Client: The target is a DUF3240 domain-containing protein from Gammaproteobacteria.

Target sequence: MNSDQQLLVLSVPPALEDSLVDWLLENENCAGFTSSLAYGHSHNTQNYNLTEQVTGRQKRIQFQLFGNSQANRAIINGLENEYKNSGLHYWLMPVIEEGRL

Starting binder: MKRKVRIVMEVPYKRKKDGGESEDAVLNFEKEVEVENDELTMKEILRIMEISRKSFKKKLKKNRYTPEEAEELLREFRKRQRKIFFQ

This is the structural model for those sequences.
Amino acid sequence: MNSDQQLLVLSVPPALEDSLVDWLLENENCAGFTSSLAYGHSHNTQNYNLTEQVTGRQKRIQFQLFGNSQANRAIINGLENEYKNSGLHYWLMPVIEEGRL
Amino acid sequence: MKRKVRIVMEVPYKRKKDGGESEDAVLNFEKEVEVENDELTMKEILRIMEISRKSFKKKLKKNRYTPEEAEELLREFRKRQRKIFFQ
Repeated sequence: MNSDQQLLVLSVPPALEDSLVDWLLENENCAGFTSSLAYGHSHNTQNYNLTEQVTGRQKRIQFQLFGNSQANRAIINGLENEYKNSGLHYWLMPVIEEGRL
Repeated sequence: MKRKVRIVMEVPYKRKKDGGESEDAVLNFEKEVEVENDELTMKEILRIMEISRKSFKKKLKKNRYTPEEAEELLREFRKRQRKIFFQ
């Protein structure tokens, strides 16, 4: 694998979407991102609101950020400091190839 | 036993003046929210944040801000919410 590029994925409650957009736009390590609506499904529904308990799904906003390992680590460290215990879930995926046409 | 959580903020912004000049200004904001328990679960925190945000937006609509001022005020408000609840 010759690319240092990684896809950083963030999953957050909808209430945090705008705050996280602001935070990412101010972060020098974030070159850009996309966001989308997603639905989480889980056996554990204790944190689901009434509507989510009825539908069996929890709305999430999913952010996708491309960056090298150093930039993404800096973003993750900042999130750990600024969104501690917020319910933010993240994971990293290796990127085989990335480009713009 | 219900309790009340009181949110108090001073939200800075640049006020636009006639002639294109701007000055530093502050919007003071307060909101009380009833909560069901002493423990602030993540669910309660997110609910409080949403209620407070809606109240703040309503206050902005009542106070004839320029679009640029309103956007700045909302951005600064969200920053302060993050510090209050996640710091």

Consultant: All structures and binding outcomes here are computed predictions, not laboratory measurements.

Client: What do the binder replacements p.Leu46Gln and p.Arg82His do?

Consultant: They are predicted to diminish binding. Originally, Leu46 in the binder's first helix rests on target Pro13, Ala15 and Leu16, while Arg82 in its second helix meets target Trp23 and Tyr83 and forms a salt bridge with Glu82. The variant cannot be placed reliably, so lost hydrophobic contact and lost charge both remain possible causes.

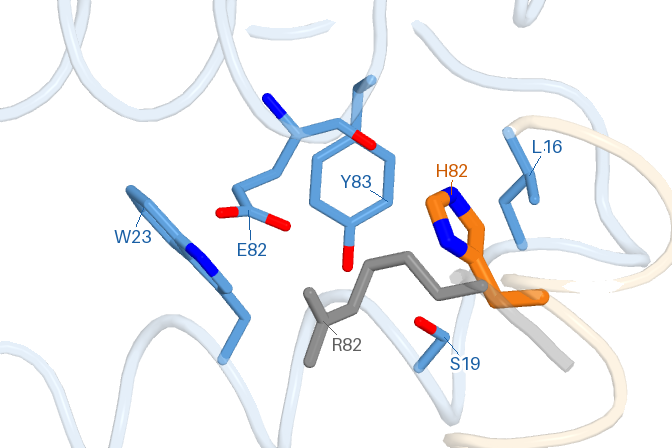
Binder p.Arg82His, with the old side chain gray, the new one orange, and target Leu16, Ser19, Trp23, Glu82 and Tyr83 blue. Here and below, any dashes link polar atoms that lie close in one sampled model; the discussion ignores those that don't recur across predictions.

Client: And p.Met49Asn with p.Phe86His?

Consultant: That pair is computed to be unfavorable, so the start remains the parent sequence. Binder Met49 and Phe86, from different helices, both touch target Leu16, and Phe86 also meets Tyr83 and Ser86. Polar replacements probably suit this greasy patch less well, though no dependable pose emerges.

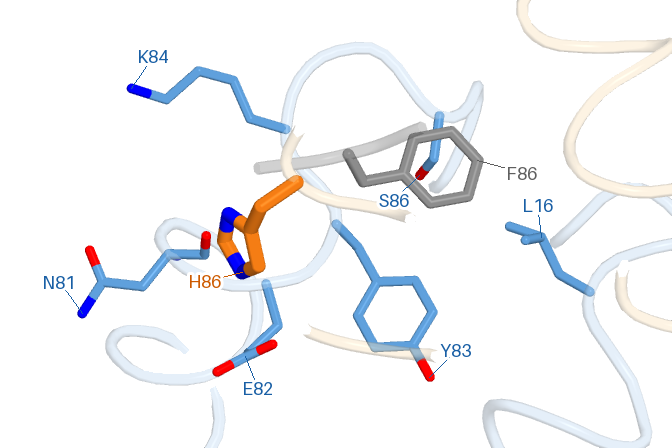
Binder p.Phe86His beside target Leu16, Tyr83 and Ser86.

Client: How about p.Leu46Trp with p.Arg78Phe?

Consultant: This step is predicted to boost binding and becomes the parent sequence. Trp46 retains target Pro13 and Ala15, leaves Leu16, and hydrogen-bonds to the Ser86 backbone, which leucine's side chain cannot do. In the second helix, Phe78 keeps target Asp18 and Ser19 and trades the Asp22 salt bridge for packing.

Elsewhere, binder Arg53 and Lys57 engage target Asp18 and binder Arg75 reaches target Glu26, while binder Gln87 loses its hydrogen bond to target Glu82. Neither replacement can be credited alone.

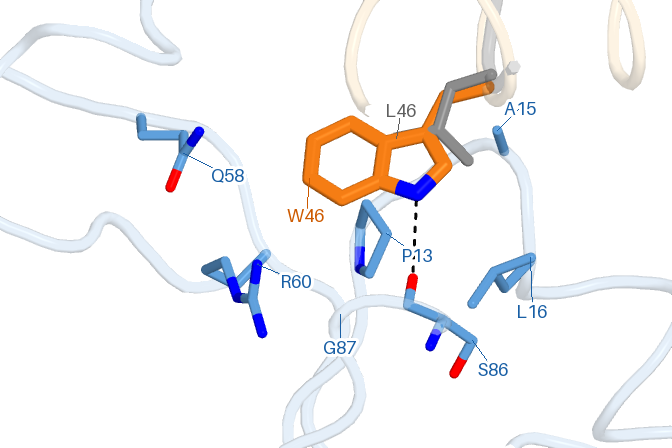
Binder p.Leu46Trp among target Pro13, Ala15, Leu16 and Ser86.

Client: What happens with p.Lys43Asn?

Consultant: It is superior by the score and is kept. At this first-helix position, asparagine preserves the hydrogen bond to the target's Asn47 backbone and the contact with Asn49, but lets go of Tyr48. These contacts do not explain the gain.

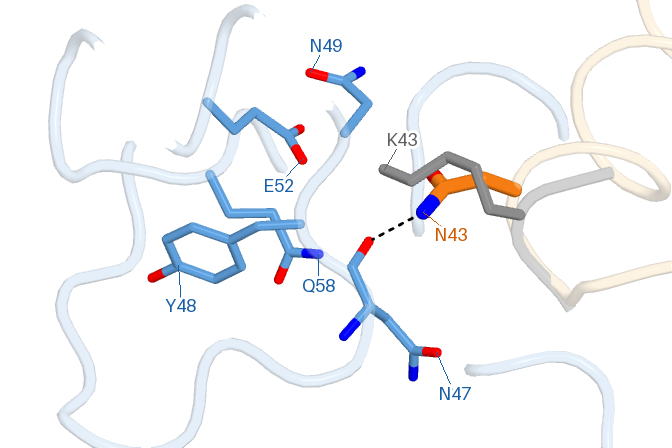
Binder p.Lys43Asn near target Asn47, Tyr48 and Asn49.

Client: And p.Leu60Ile with p.Phe78Arg?

Consultant: They are computed to be strongly unfavorable and are dropped. Neither residue at binder position 60 steadily touches the target. Arg78 recovers its salt bridge to target Asp22 but loses Ser19, and binder Arg53 and Lys57 release target Asp18. The ring may support a wider network that outweighs the restored charge pair.

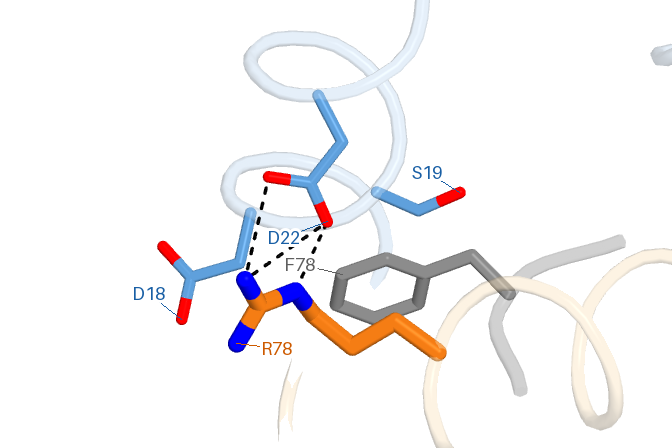
Binder p.Phe78Arg facing target Asp18, Ser19 and Asp22.

Client: What about p.Met42Gln with p.Glu71Arg?

Consultant: The pair is computed to be favorable, and both carry forward. In the first helix, Met42 leans on target Ser86, whereas Gln42 only grazes the loop from Asn85 to Gly87. In the second, Glu71 lies near the likewise negative target Glu26, while Arg71 makes no lasting contact. Relief of repulsion is plausible, but the two effects are not separated.

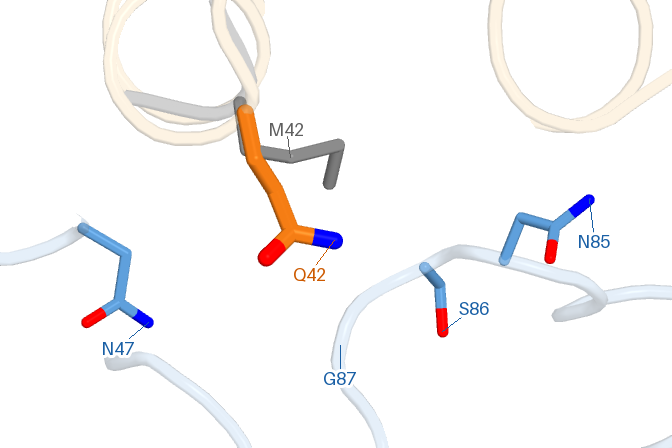
Binder p.Met42Gln alongside target Asn85, Ser86 and Gly87.

Client: How does p.Phe86Asp fare?

Consultant: It is predicted to diminish binding greatly and is discarded. Phenylalanine covers target Leu16, Tyr83 and Ser86, but with aspartate the binder has no trustworthy placement. A short, charged side chain presumably covers this patch poorly and is costly to bury.

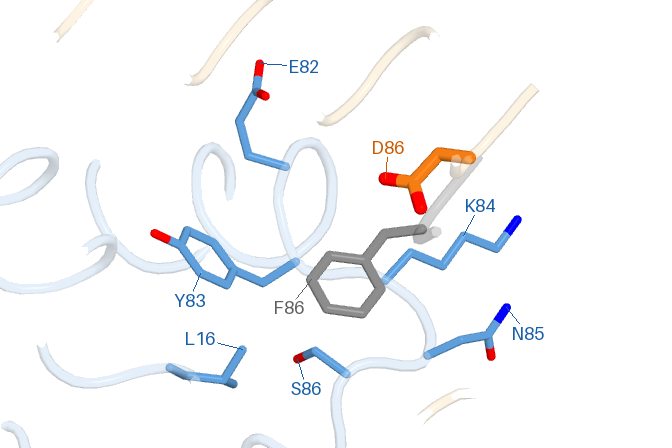
Binder p.Phe86Asp with target Leu16, Tyr83 and Ser86.

Client: And p.Gln42Asn?

Consultant: It is far inferior by the score, so glutamine stays. Asn42 sits against target Asn85, and the binder shifts. Its Trp46 leaves target Pro13 and Ala15 for Leu16 and Tyr83, switching its backbone hydrogen bond from Ser86 to Asn85. Shortening the side chain by one carbon seems to unseat the nearby tryptophan.

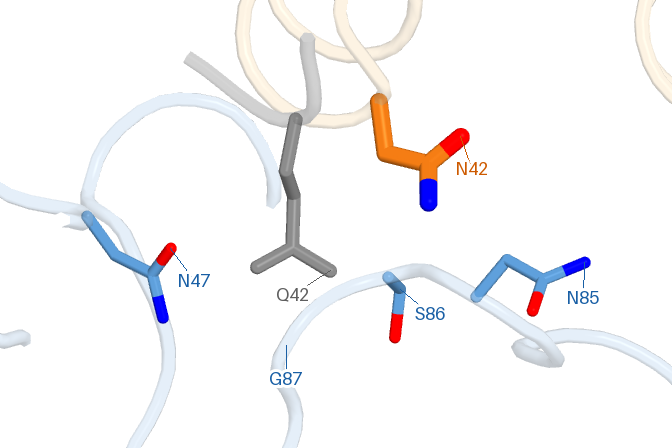
Binder p.Gln42Asn near target Asn85, Ser86 and Gly87.

Client: What does p.Phe78Leu do?

Consultant: It is computed to be highly unfavorable, and phenylalanine remains. Leucine touches target Ser19 and Asp22 but misses Asp18. Hydrophobicity alone appears insufficient, and a broad, flat ring may span this target helix better.

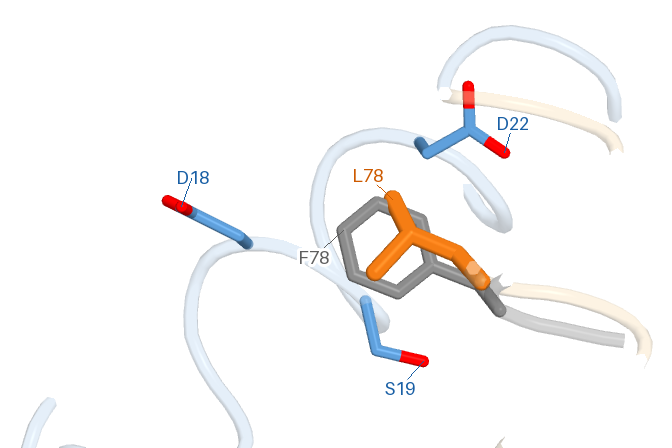
Binder p.Phe78Leu opposite target Asp18, Ser19 and Asp22.

Client: And p.Arg82Glu with p.Gln87Asn?

Consultant: Together they are predicted to diminish binding sharply, and neither is kept. In the parent sequence, Arg82 hydrogen-bonds to target Ser19 and Tyr83 and pairs with target Glu82, whereas the terminal Gln87 merely brushes target Asn81. The new pose is uncertain, but setting one glutamate against another is the likelier cause.

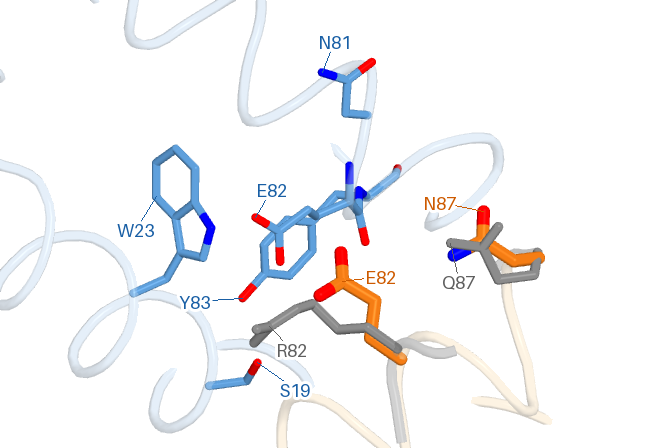
Binder p.Arg82Glu and p.Gln87Asn, overlaid on the parent pose, with target Ser19, Asn81, Glu82 and Tyr83.

Client: What about p.Arg75Asn?

Consultant: By the score it is far inferior, so it is set aside. From the second helix, Arg75 lies along target Asp22 and Glu26, forming a salt bridge with the latter. The variant yields no reliable complex, perhaps because asparagine is too short to engage both acids.

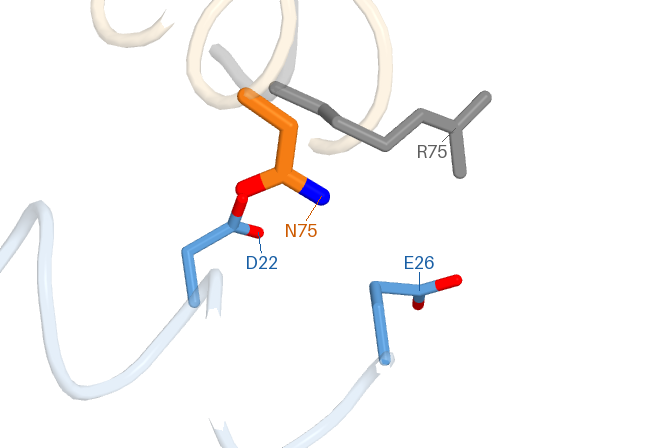
Binder p.Arg75Asn, overlaid on the parent pose, with target Asp22 and Glu26.

Client: And p.Arg82Ala?

Consultant: This replacement is computed to be very unfavorable, and arginine stays. No convincing pose results, and a methyl group cannot reproduce the bonds to target Ser19, Glu82 and Tyr83. This step isolates binder Arg82, whose removal is costly even without reversing the charge.

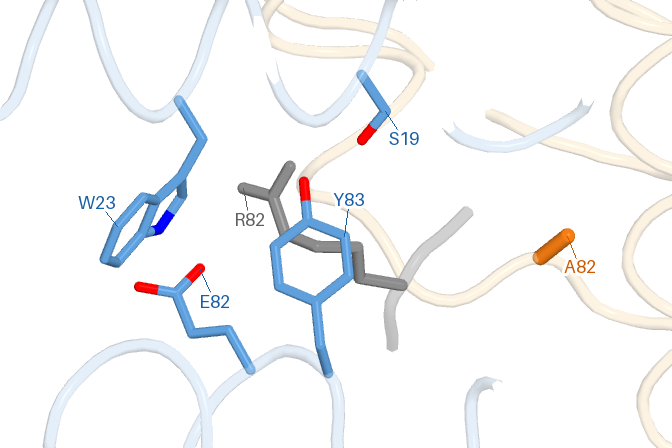
Binder p.Arg82Ala, overlaid on the parent pose, with target Ser19, Trp23, Glu82 and Tyr83.

Client: How do p.Gln42Tyr and p.Arg82Met fare?

Consultant: They are predicted to diminish binding greatly, leaving the parent sequence unchanged. Methionine is long but lacks arginine's charge and hydrogen-bond donors, while tyrosine might crowd the target loop around Ser86. With the placement unresolved, their shares are unclear.

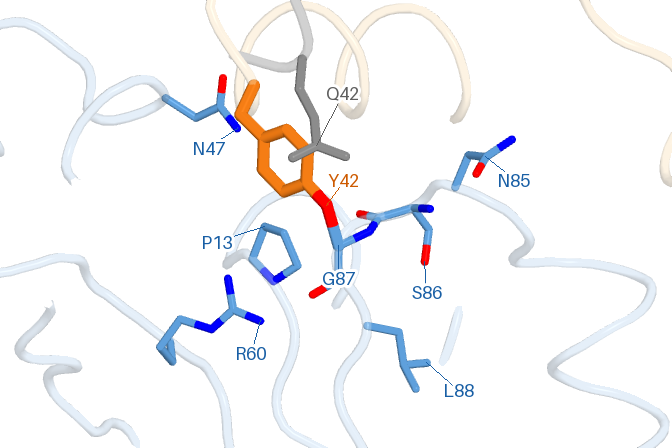
Binder p.Gln42Tyr beside target Asn85, Ser86 and Gly87.

Client: What about p.Arg53Thr with p.Arg75His?

Consultant: This step is predicted to boost binding and gives the new parent sequence. In the first helix, Thr53 gives up the salt bridge to target Asp18 and scarcely reaches it. His75 loses the bridge to target Glu26 but still touches it and Asp22, adding a hydrogen bond to Asp22.

Binder Glu50 now meets target Ala15. Binder Arg82 loses its packing against target Glu82 but gains an Asp22 salt bridge and a hydrogen bond to the Ser19 backbone. That rearrangement may repay the losses, though neither replacement is tested alone.

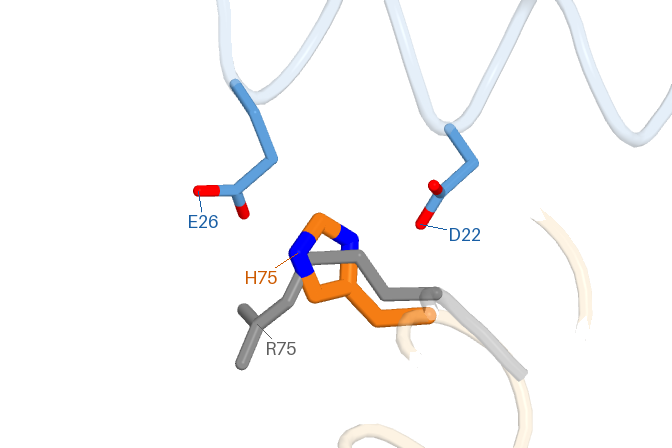
Binder p.Arg75His facing target Asp22 and Glu26.

Client: And p.His75Lys with p.Phe86Arg?

Consultant: The pair is far inferior by the score and is dropped. Lys75 still touches target Asp22 and Glu26, without the hydrogen bond. Arg86 abandons target Leu16, Tyr83 and Ser86 for a salt bridge with Glu82. Uncovering that patch probably matters, consistent with p.Phe86Asp, but lysine may contribute.

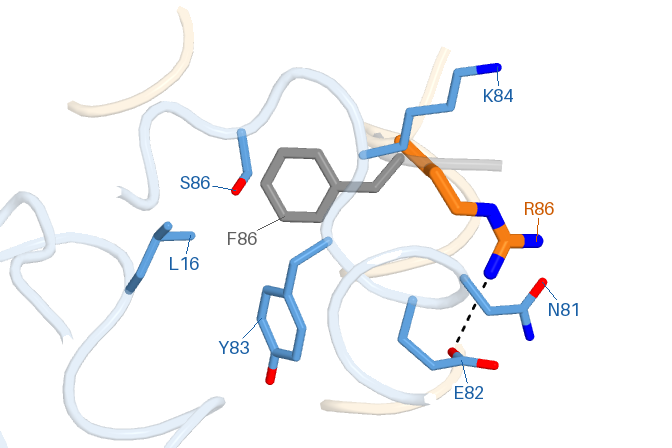
Binder p.Phe86Arg among target Leu16, Glu82, Tyr83 and Ser86.

Client: What do p.Gln81Tyr and p.Gln87Arg do?

Consultant: They are computed to be strongly unfavorable and are not retained. Tyr81 loses glutamine's faint contact with target Ser19, and Arg87 only skims target Asn81, Glu82 and now Lys84. However, binder Arg82 loses its contacts with target Asp22, Trp23 and the Ser19 backbone, suggesting that peripheral changes can disturb a central residue.

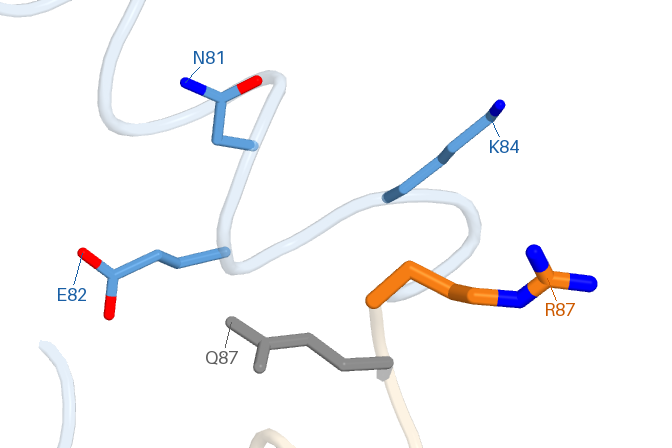
Binder p.Gln87Arg near target Asn81, Glu82 and Lys84.

Client: Which design is best overall?

Consultant: The one carrying p.Met42Gln, p.Lys43Asn, p.Leu46Trp, p.Arg53Thr, p.Glu71Arg, p.Arg75His and p.Arg78Phe. It is far superior to the start by the score, with a confidently predicted interface.

Its sequence: MKRKVRIVMEVPYKRKKDGGESEDAVLNFEKEVEVENDELTQNEIWRIMEISTKSFKKKLKKNRYTPEEARELLHEFFKRQRKIFFQ

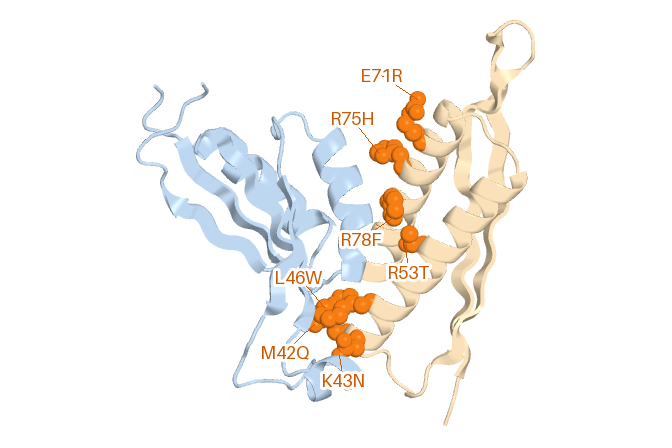
The final complex, with the target pale blue, the binder pale orange and side chains differing from the start as orange spheres.

Client: What does this target want from a binder?

Consultant: The predictions favor aromatic rings on the binder: Trp46 against target Pro13 and Ala15, bonded to the Ser86 backbone; Phe78 across target Asp18, Ser19 and Asp22; and Phe86, with Met49, over target Leu16. They also favor the long, positive Arg82, which links target Ser19, Asp22, Trp23, Glu82 and Tyr83.

Around these they favor polar partners: binder Gln42 and Asn43 for the backbone of target Asn85 and Asn47, Lys57 for target Asp18, and His75 for target Asp22 and Glu26. They disfavor removing Arg82, exchanging the rings at binder positions 78 or 86 for smaller or charged groups, and placing asparagine at 42 or 75. Avoiding an acid near target Glu26 may also help, but a new salt bridge is not expected to make up for lost aromatic packing.